# Designing a minibinder against a Bacteriovoracales single-stranded DNA-binding protein, one mutation at a time

The target is the single-stranded DNA-binding protein from Bacteriovoracales, and the sequence shown may be just one domain of it.

Target: MSFSQIIIVGHLGADPDLKYTKSQTPVINLSVGSHERLRPTDPKDKKPKTYWHKCRKFGKLAETYKSMLKKGDKVFLKGQLVYDSWEDRSGRHHKDAIIEIDYLEKMHYENVTIDLGE

Starting binder: GRVRRAKRVMMRMAKGSPVAQGFVLAAAEMLEEVEDDEEFRVEARVFMRFIRHEVEEDEERRRRAQ

The two are predicted to dock like this:
Amino acid sequence: MSFSQIIIVGHLGADPDLKYTKSQTPVINLSVGSHERLRPTDPKDKKPKTYWHKCRKFGKLAETYKSMLKKGDKVFLKGQLVYDSWEDRSGRHHKDAIIEIDYLEKMHYENVTIDLGE
Amino acid sequence: GRVRRAKRVMMRMAKGSPVAQGFVLAAAEMLEEVEDDEEFRVEARVFMRFIRHEVEEDEERRRRAQ
């Protein structure tokens, strides 16, 4: 048995994009940004890049994610890395890295209403 | 400090699940980078919920294999 997982803590770069397959299965597409983790061997003045990950979920949870999430929300997600190959109208080949989401949780910084003086 | 304590708790939660134990190691590394106390608490709580979820999934798979 083999094993692989991708875990991302990041922010949505756009509102979720809900679509339906030909068979009417819901699919949600998310763009999730994470910052590069610099290595000790990187130049000291290097600034972290932001990487944008294409993430998707099929099924009933896709509709839930549409109503639950918006641009800027911080999320924790776990999924599998897959590669979609497709050909555009000009015959050019593309290979997209996509994370198929297994688990997602919105990070709420839920109010701690300890307020006095605020 | 707080990361070492969180790692100890998470590893105890992950007992019997090699997959969850692997995540604890990654989670501890991520928590080392968190400076803000509120962010630390929120992220640690999320990671612990995920660990619990993974352990329950492993137990269910084991029961069904019987």
């Amino acid at each position: 048995m083999s094993f692989s997982q991708i875990i991302i803590v990041g922010h949505l770069g756009a509102d979720p994009d809900l679509k339906y397959t030909k068979s009417q299965t819901p699919v949600i597409n998310l763009s999730v940004g994470s910052h590069e983790r610099l290595r000790p061997t990187d130049p000291k003045d290097k600034k972290p890049k932001t990487y944008w990950h294409k993430c998707r979920k099929f099924g009933k949870l896709a509709e839930t994610y549409k109503s639950m999430l918006k641009k800027g929300d911080k999320v924790f997600l776990k999924g599998q890395l897959v590669y979609d190959s497709w050909e555009d109208r000009s015959g050019r080949h593309h290979k997209d890295a996509i994370i198929e989401i297994d688990y997602l949780e919105k990070m709420h910084y839920e109010n701690v209403t300890i307020d006095l003086g605020e | 400090g707080r990361v070492r304590r969180a790692k100890r708790v998470m590893m105890r939660m992950a007992k019997g699940s090699p997959v969850a134990q692997g995540f604890v190691l990654a989670a501890a590394e991520m928590l080392e980078e968190v400076e803000d106390d509120e962010e630390f608490r929120v992220e640690a709580r999320v990671f612990m919920r995920f660990i619990r979820h993974e352990v329950e999934e492993d137990e269910e798979r084991r029961r069904r294999a019987q």

Every structure and binding outcome here is computed, not measured, and would need experiments to confirm it.

## 1. p.Glu32Ala

Is binding lost when p.Glu32Ala is made on helix 2 of the starting binder? Yes, a decline is predicted, so the starting design remains the best design so far. The mutation swaps a negatively charged side chain for a small, neutral one. The model cannot say with confidence how either version sits on the target, so no contact explains the drop.

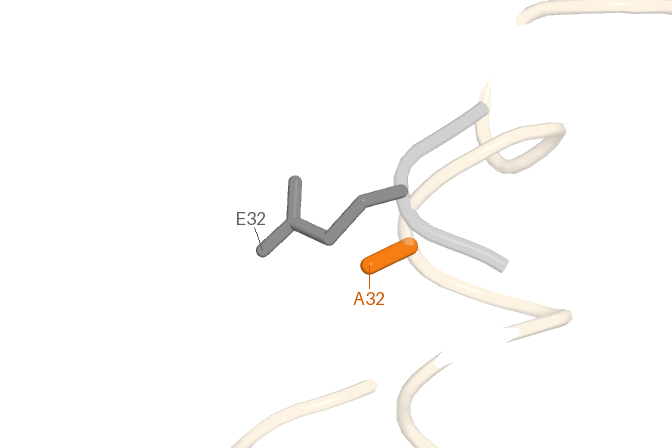
Close-up of p.Glu32Ala, with the old side chain in gray and the new one in orange; the target's residues are blue in these views, but none is close enough to be drawn here. The close-ups each come from a single predicted structure, whose polar contacts are dashed; the text counts only contacts that most of the models share.

## 2. p.Glu39Asp

Predict the direction in which p.Glu39Asp, on the binder's helix 3, shifts affinity for the target. Downward; affinity is predicted to drop, and the mutation is not kept. Aspartate carries the same negative charge as glutamate on a side chain one carbon shorter. With no reliable placement before or after, the contacts cannot show whether that lost length matters.

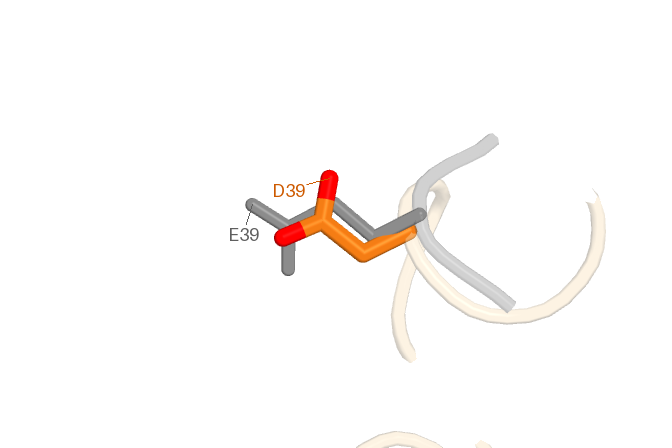
Close-up of p.Glu39Asp, with no target residue near enough to be drawn.

## 3. p.Phe50Ile

Is this binder improved by p.Phe50Ile, also on helix 3? It appears not; the model expects weaker binding, and Phe50 stays. Isoleucine is still greasy, but it is smaller than phenylalanine and has no aromatic ring. That loss may count against it, though neither version has a dependable pose to test the idea.

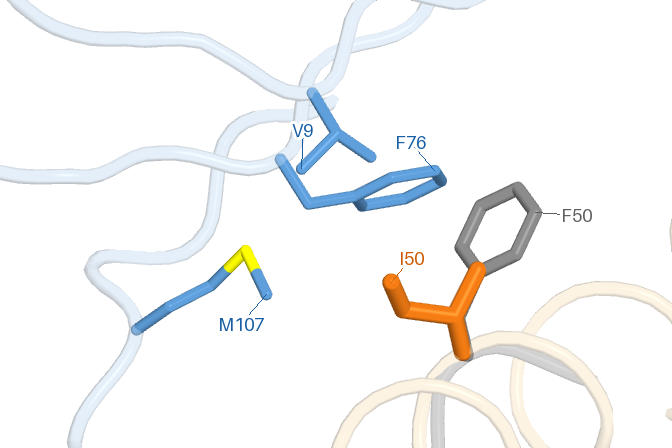
Close-up of p.Phe50Ile, with the target's Val9, Phe76 and Met107 drawn.

## 4. p.Glu43Lys

Is p.Glu43Lys, on the binder's helix 3, likely to strengthen binding? No, it is predicted to weaken it, and the starting design is still the best design so far. The mutation reverses the charge at this position, from negative to positive. That suggests the target may prefer a negative charge here, but no trustworthy contacts are available yet to support it.

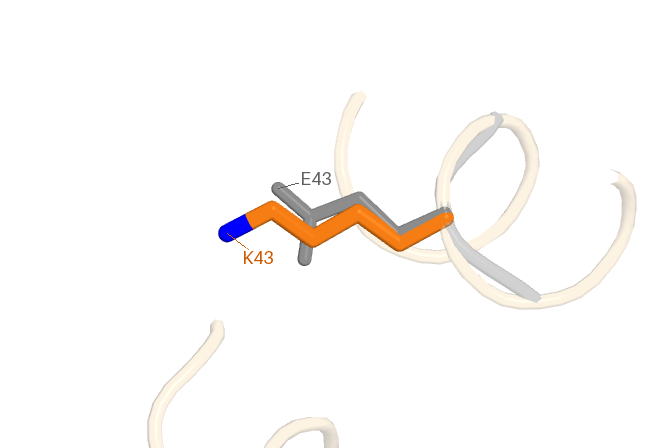
Close-up of p.Glu43Lys, with no target residue close enough to be drawn.

## 5. p.Phe47Asn

Is binding lost with p.Phe47Asn, on the binder's helix 3? Yes, binding is predicted to decline, so Phe47 is retained. Asparagine replaces a large aromatic side chain with a smaller, polar one. If this position faces a greasy part of the target, the swap would suit it poorly, but the model is unsure of the binding position in both cases.

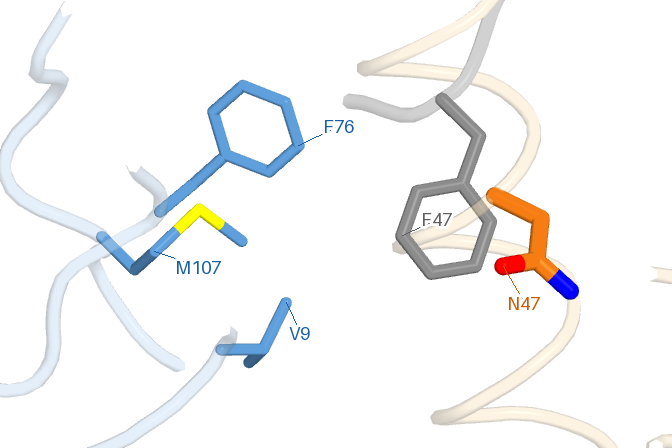
Close-up of p.Phe47Asn, with the target's Val9, Phe76 and Met107 drawn.

## 6. p.Met30Tyr

Predict the direction in which p.Met30Tyr, on the binder's helix 2, shifts affinity for the target. Upward, and by a large margin in the model; this candidate becomes the best design so far. Met30 had no reliable contacts. Tyr30 is modelled resting against the target's Val9 and forming a hydrogen bond to its Lys74. Tyrosine combines an aromatic ring with a polar hydroxyl group, which probably lets it serve a greasy neighbor and a polar one together.

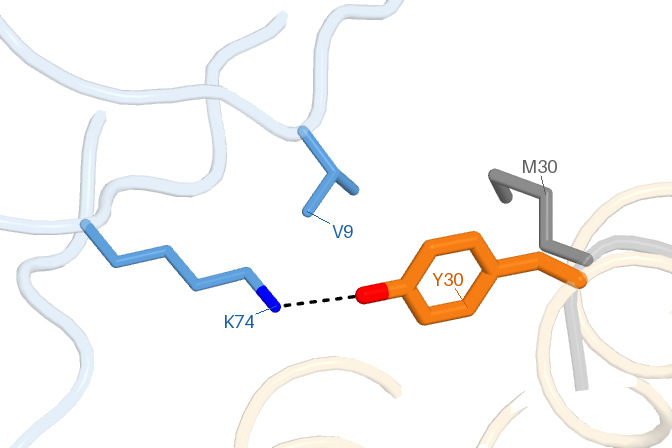
Close-up of p.Met30Tyr, with the target's Val9 and Lys74 drawn.

## 7. p.Glu39Asp, now alongside Tyr30

Is the improved binder helped further by p.Glu39Asp, the helix 3 mutation tried earlier? It appears not; predicted binding is far worse, and Glu39 is kept. In the best design so far, Glu39 lies against the target's Tyr109. With Asp39, the model no longer settles on a clear binding position. Since the charge is unchanged, the shorter side chain is the likeliest culprit.

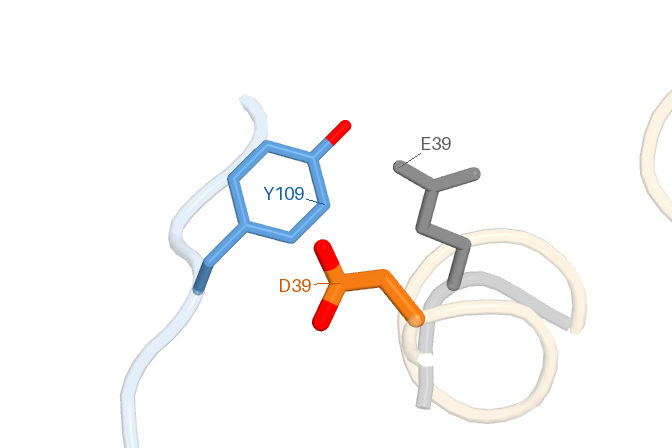
Close-up of p.Glu39Asp in the Tyr30 design, with the target's Tyr109 drawn.

## 8. p.Lys15Arg

Is p.Lys15Arg, in a loop of the binder, likely to strengthen binding? No, it is predicted to weaken it greatly, so Lys15 stays. Both side chains are long and positively charged, which makes this a mild swap on paper. Lys15 has no lasting contact with the target, and the Arg15 version has no dependable pose. The contacts leave this result unexplained.

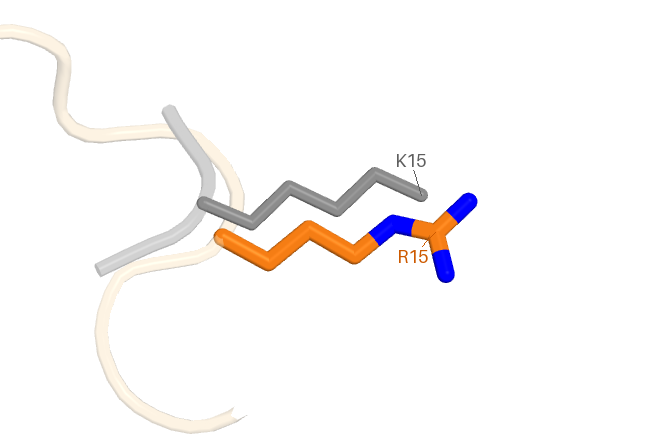
Close-up of p.Lys15Arg, with no target residue close enough to be drawn.

## 9. p.Ala27Leu

Is binding lost with p.Ala27Leu, on the binder's helix 2? No, it is gained, and the predicted improvement is large; this candidate is the new best design so far. Ala27 makes no steady contact, while Leu27 reaches the target's Phe76. The surroundings shift too: the binder's Phe23 moves from Phe76 to the target's Gln5, and two contacts disappear, Val42 with His108 and Arg49 with Glu105. The larger greasy side chain probably more than pays for those losses.

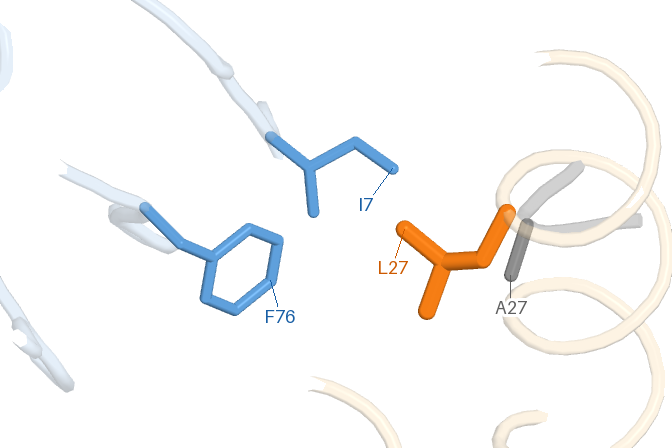
Close-up of p.Ala27Leu, with the target's Ile7 and Phe76 drawn.

## 10. p.Glu39Asp, now alongside Tyr30 and Leu27

Predict the direction in which p.Glu39Asp shifts affinity in this newer design. Downward, and steeply, according to the model; the mutation is again left out. This time Asp39 keeps its contact with the target's Tyr109. What disappears is next door, where the binder's Glu38 had a hydrogen bond to the backbone of the target's Glu110. The shorter side chain may disturb this stretch of helix 3, though one lost bond may not account for the whole drop.

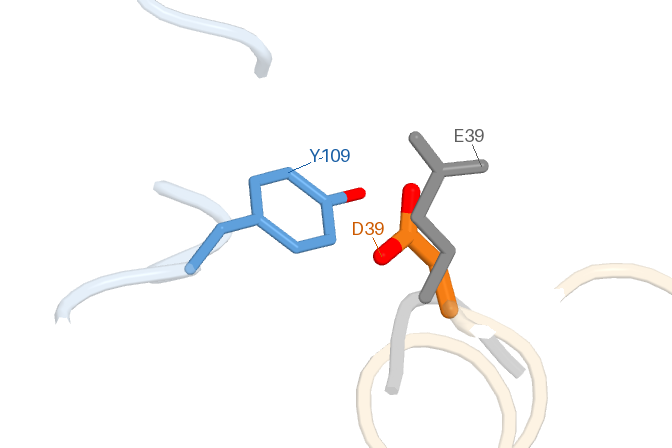
Close-up of p.Glu39Asp in the Leu27 design, with the target's Tyr109 drawn.

## 11. p.Phe23Glu

Is this binder improved by p.Phe23Glu, on helix 2? It appears not; predicted binding is much worse, and Phe23 remains. Phe23 sits against the target's Gln5 and Ile7. With Glu23, the model loses its confident placement of the binder. A charged side chain is a poor partner for greasy Ile7, which probably contributes.

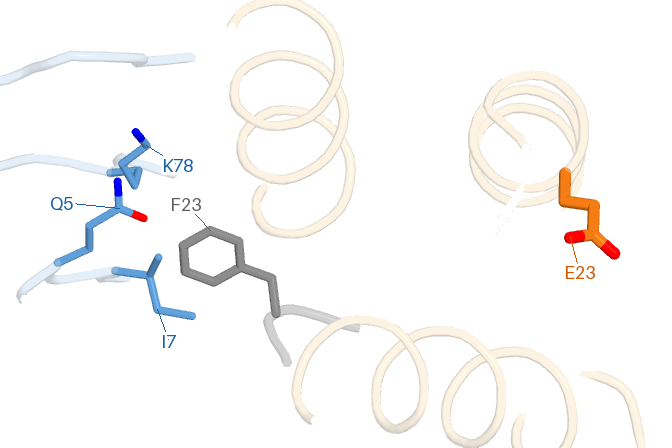
Close-up of p.Phe23Glu, with the target's Gln5, Ile7 and Lys78 drawn.

## 12. p.Glu43Gly

Is p.Glu43Gly, on the binder's helix 3, likely to strengthen binding? No, it probably weakens it, so the best design so far is unchanged. Glu43 forms a salt bridge with the target's Lys74, a hydrogen bond to Tyr109, and contacts with Met107 and Tyr109. Gly43 keeps only a faint touch on Met107. The binder's Glu39 takes up a salt bridge with Lys74 and Val42 gains His108, but Glu38 loses its bond to the backbone of Glu110. Glycine has no side chain to replace what Glu43 did, and the neighbors seem to compensate only in part.

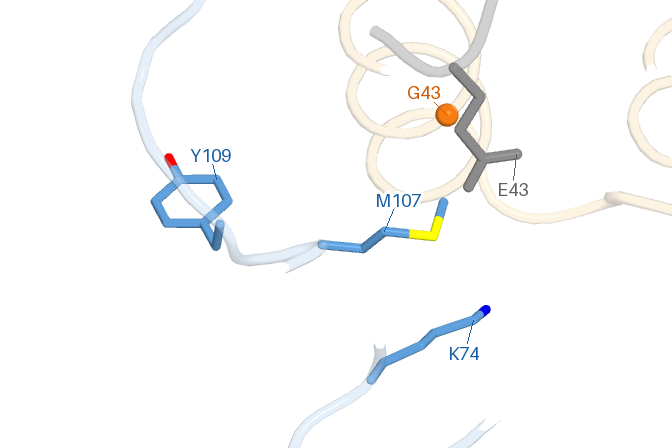
Close-up of p.Glu43Gly, with the target's Lys74, Met107 and Tyr109 drawn.

## 13. p.Phe47Trp

Is binding lost with p.Phe47Trp, on the binder's helix 3? Yes, a severe decline is predicted, and Phe47 stays. Phe47 nestles against the target's Val9 and Phe76; with Trp47, no clear binding position emerges. Tryptophan is aromatic too, so its greater bulk is the likely problem.

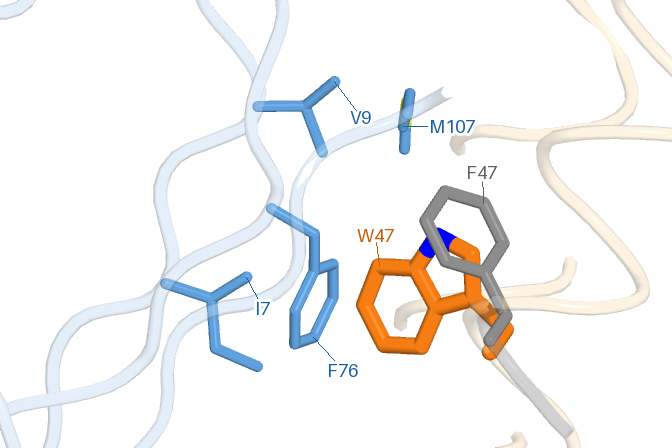
Close-up of p.Phe47Trp, with the target's Ile7, Val9, Phe76 and Met107 drawn.

## 14. p.Glu29Lys

Predict the direction in which p.Glu29Lys, on the binder's helix 2, shifts affinity for the target. Downward; affinity is expected to drop, and Glu29 is kept. Glu29 forms a salt bridge with the target's Arg37, while Lys29 finds no lasting partner. Two positive charges repel, so the swap probably turns an attraction into a mismatch.

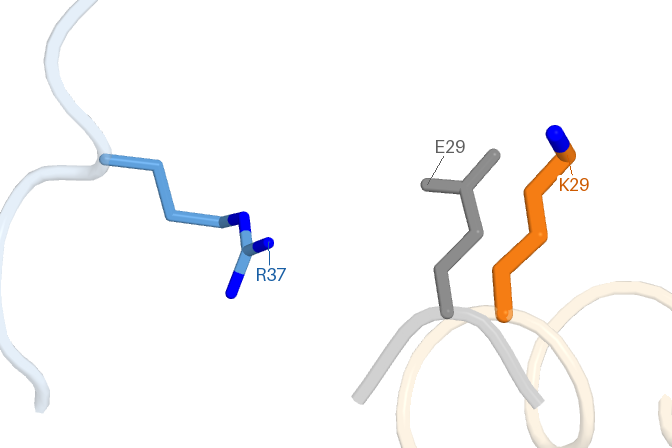
Close-up of p.Glu29Lys, with the target's Arg37 drawn.

## 15. p.Phe50Ser

Is this binder improved by p.Phe50Ser, on helix 3? It appears not; the model predicts a large loss, and the mutation is dropped. Phe50 lies against the target's Phe76, Lys78 and Tyr103. Ser50 still meets Phe76 and Tyr103, its backbone hydrogen-bonds to Lys78, and the binder's Arg49 gains a contact with Glu105. Serine is small and polar, so it probably covers this greasy, aromatic patch too thinly.

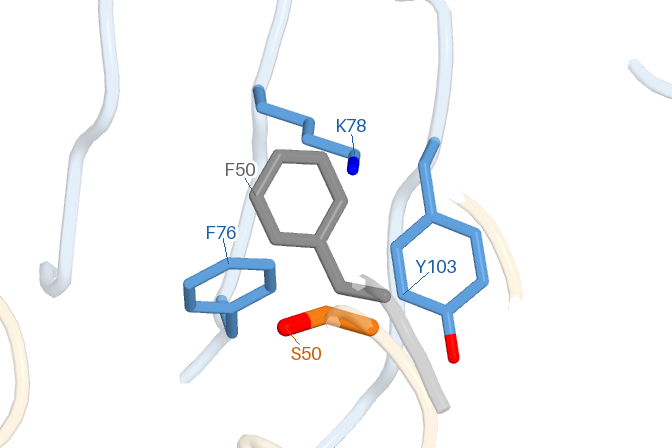
Close-up of p.Phe50Ser, with the target's Phe76, Lys78 and Tyr103 drawn.

## 16. p.Gly22Ser

Is p.Gly22Ser, on the binder's helix 2, likely to strengthen binding? Yes, a plain gain is predicted, and this candidate becomes the best design so far. Neither Gly22 nor Ser22 has a steady contact with the target, so the interface does not explain the gain. Glycine is unusually flexible, and serine may simply hold the helix more firmly.

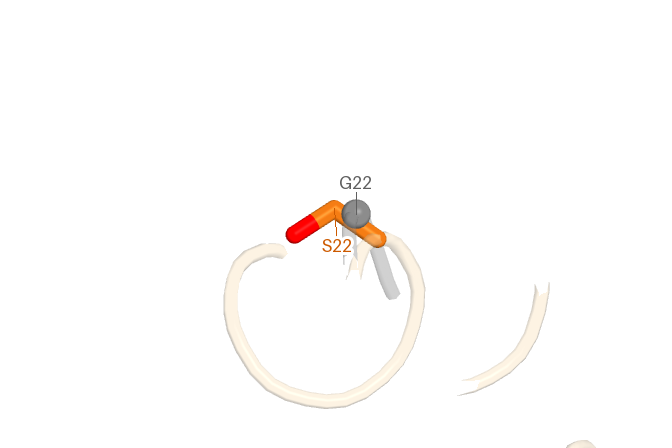
Close-up of p.Gly22Ser, with no target residue close enough to be drawn.

## 17. p.Phe50Trp

Is binding lost with p.Phe50Trp, on the binder's helix 3? Yes, binding is predicted to fall sharply, so Phe50 holds its place. Trp50 keeps the contacts with the target's Phe76, Lys78 and Tyr103 and adds Ile7. Meanwhile, the binder's Phe23 loses its contact with Lys78. The bulkier ring may crowd its surroundings, and one extra contact evidently does not make up for it in the model.

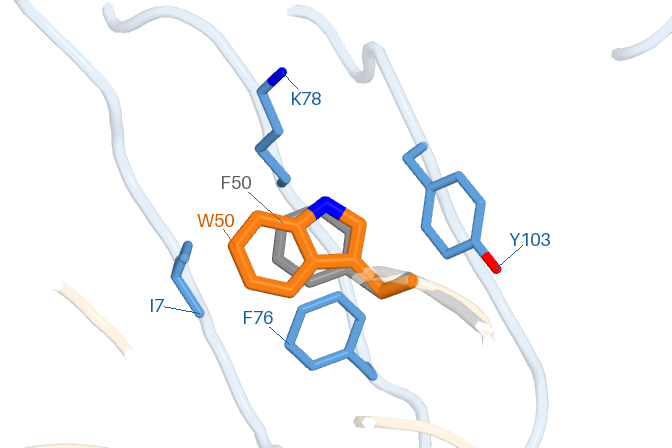
Close-up of p.Phe50Trp, with the target's Ile7, Phe76, Lys78 and Tyr103 drawn.

## 18. p.Phe23Leu

Predict the direction in which p.Phe23Leu, on the binder's helix 2, shifts affinity for the target. Downward; affinity is predicted to drop, and Phe23 is retained. Phe23 contacts the target's Gln5, Ile7 and Lys78, whereas Leu23 only grazes Gln5 and Ile7. The binder's Glu38 gains a contact with the target's Asn111, without rescuing the prediction. Leucine is greasy but smaller and not aromatic, so it probably fills the space less well.

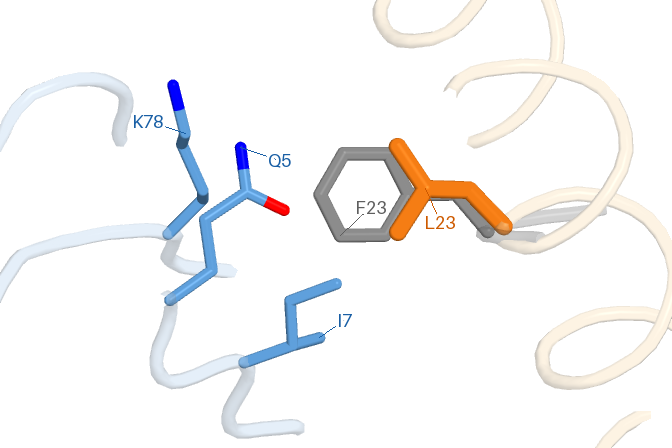
Close-up of p.Phe23Leu, with the target's Gln5, Ile7 and Lys78 drawn.

## The best design overall

The best design is the candidate from the sixteenth trial, carrying p.Gly22Ser/p.Ala27Leu/p.Met30Tyr. It is predicted to bind far better than the starting binder, with a confidently modelled interface.

Final binder: GRVRRAKRVMMRMAKGSPVAQSFVLALAEYLEEVEDDEEFRVEARVFMRFIRHEVEEDEERRRRAQ

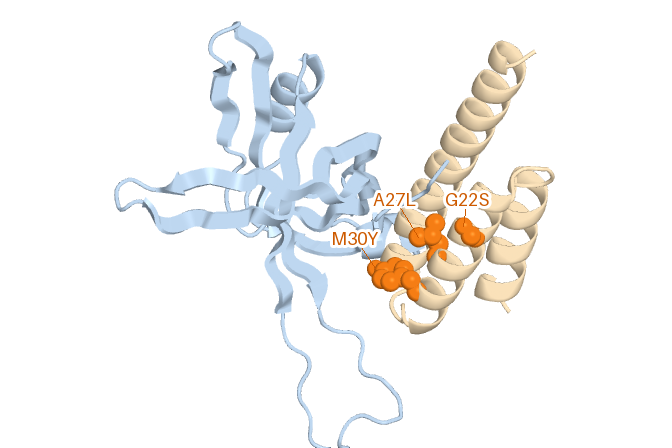
The whole final complex, with the target in pale blue, the binder in pale orange, and the side chains that differ from the start as orange spheres.

## What this target wants from a binder

The predictions favor a greasy, largely aromatic core framed by negative charges. Phe23, Phe47 and Phe50 on the binder cover the target's Ile7, Val9, Phe76 and Tyr103, and no replacement tried at these positions helped. Polar or charged side chains did poorly at all three, smaller greasy ones did poorly at 23 and 50, and tryptophan did poorly at 47 and 50. Phenylalanine's size appears to suit this surface.

Position 27 favors leucine over alanine, and position 30 favors tyrosine, which can meet both Val9 and Lys74.

Around that core, the target's positive charges call for acidic partners: Glu29 for Arg37, Glu43 for Lys74 and, in the final model, Glu54 for Lys78. Placing lysine at 29 or 43 is best avoided, as is removing the side chain at 43. Position 39 favors glutamate's full length, since aspartate lowered the prediction in all three designs where it was tried.

Some preferences lie beyond the contacts. Ser22 helps, while changes at Glu32 and Lys15 hurt, without a visible reason at the interface. Those positions call for caution, not a firm rule.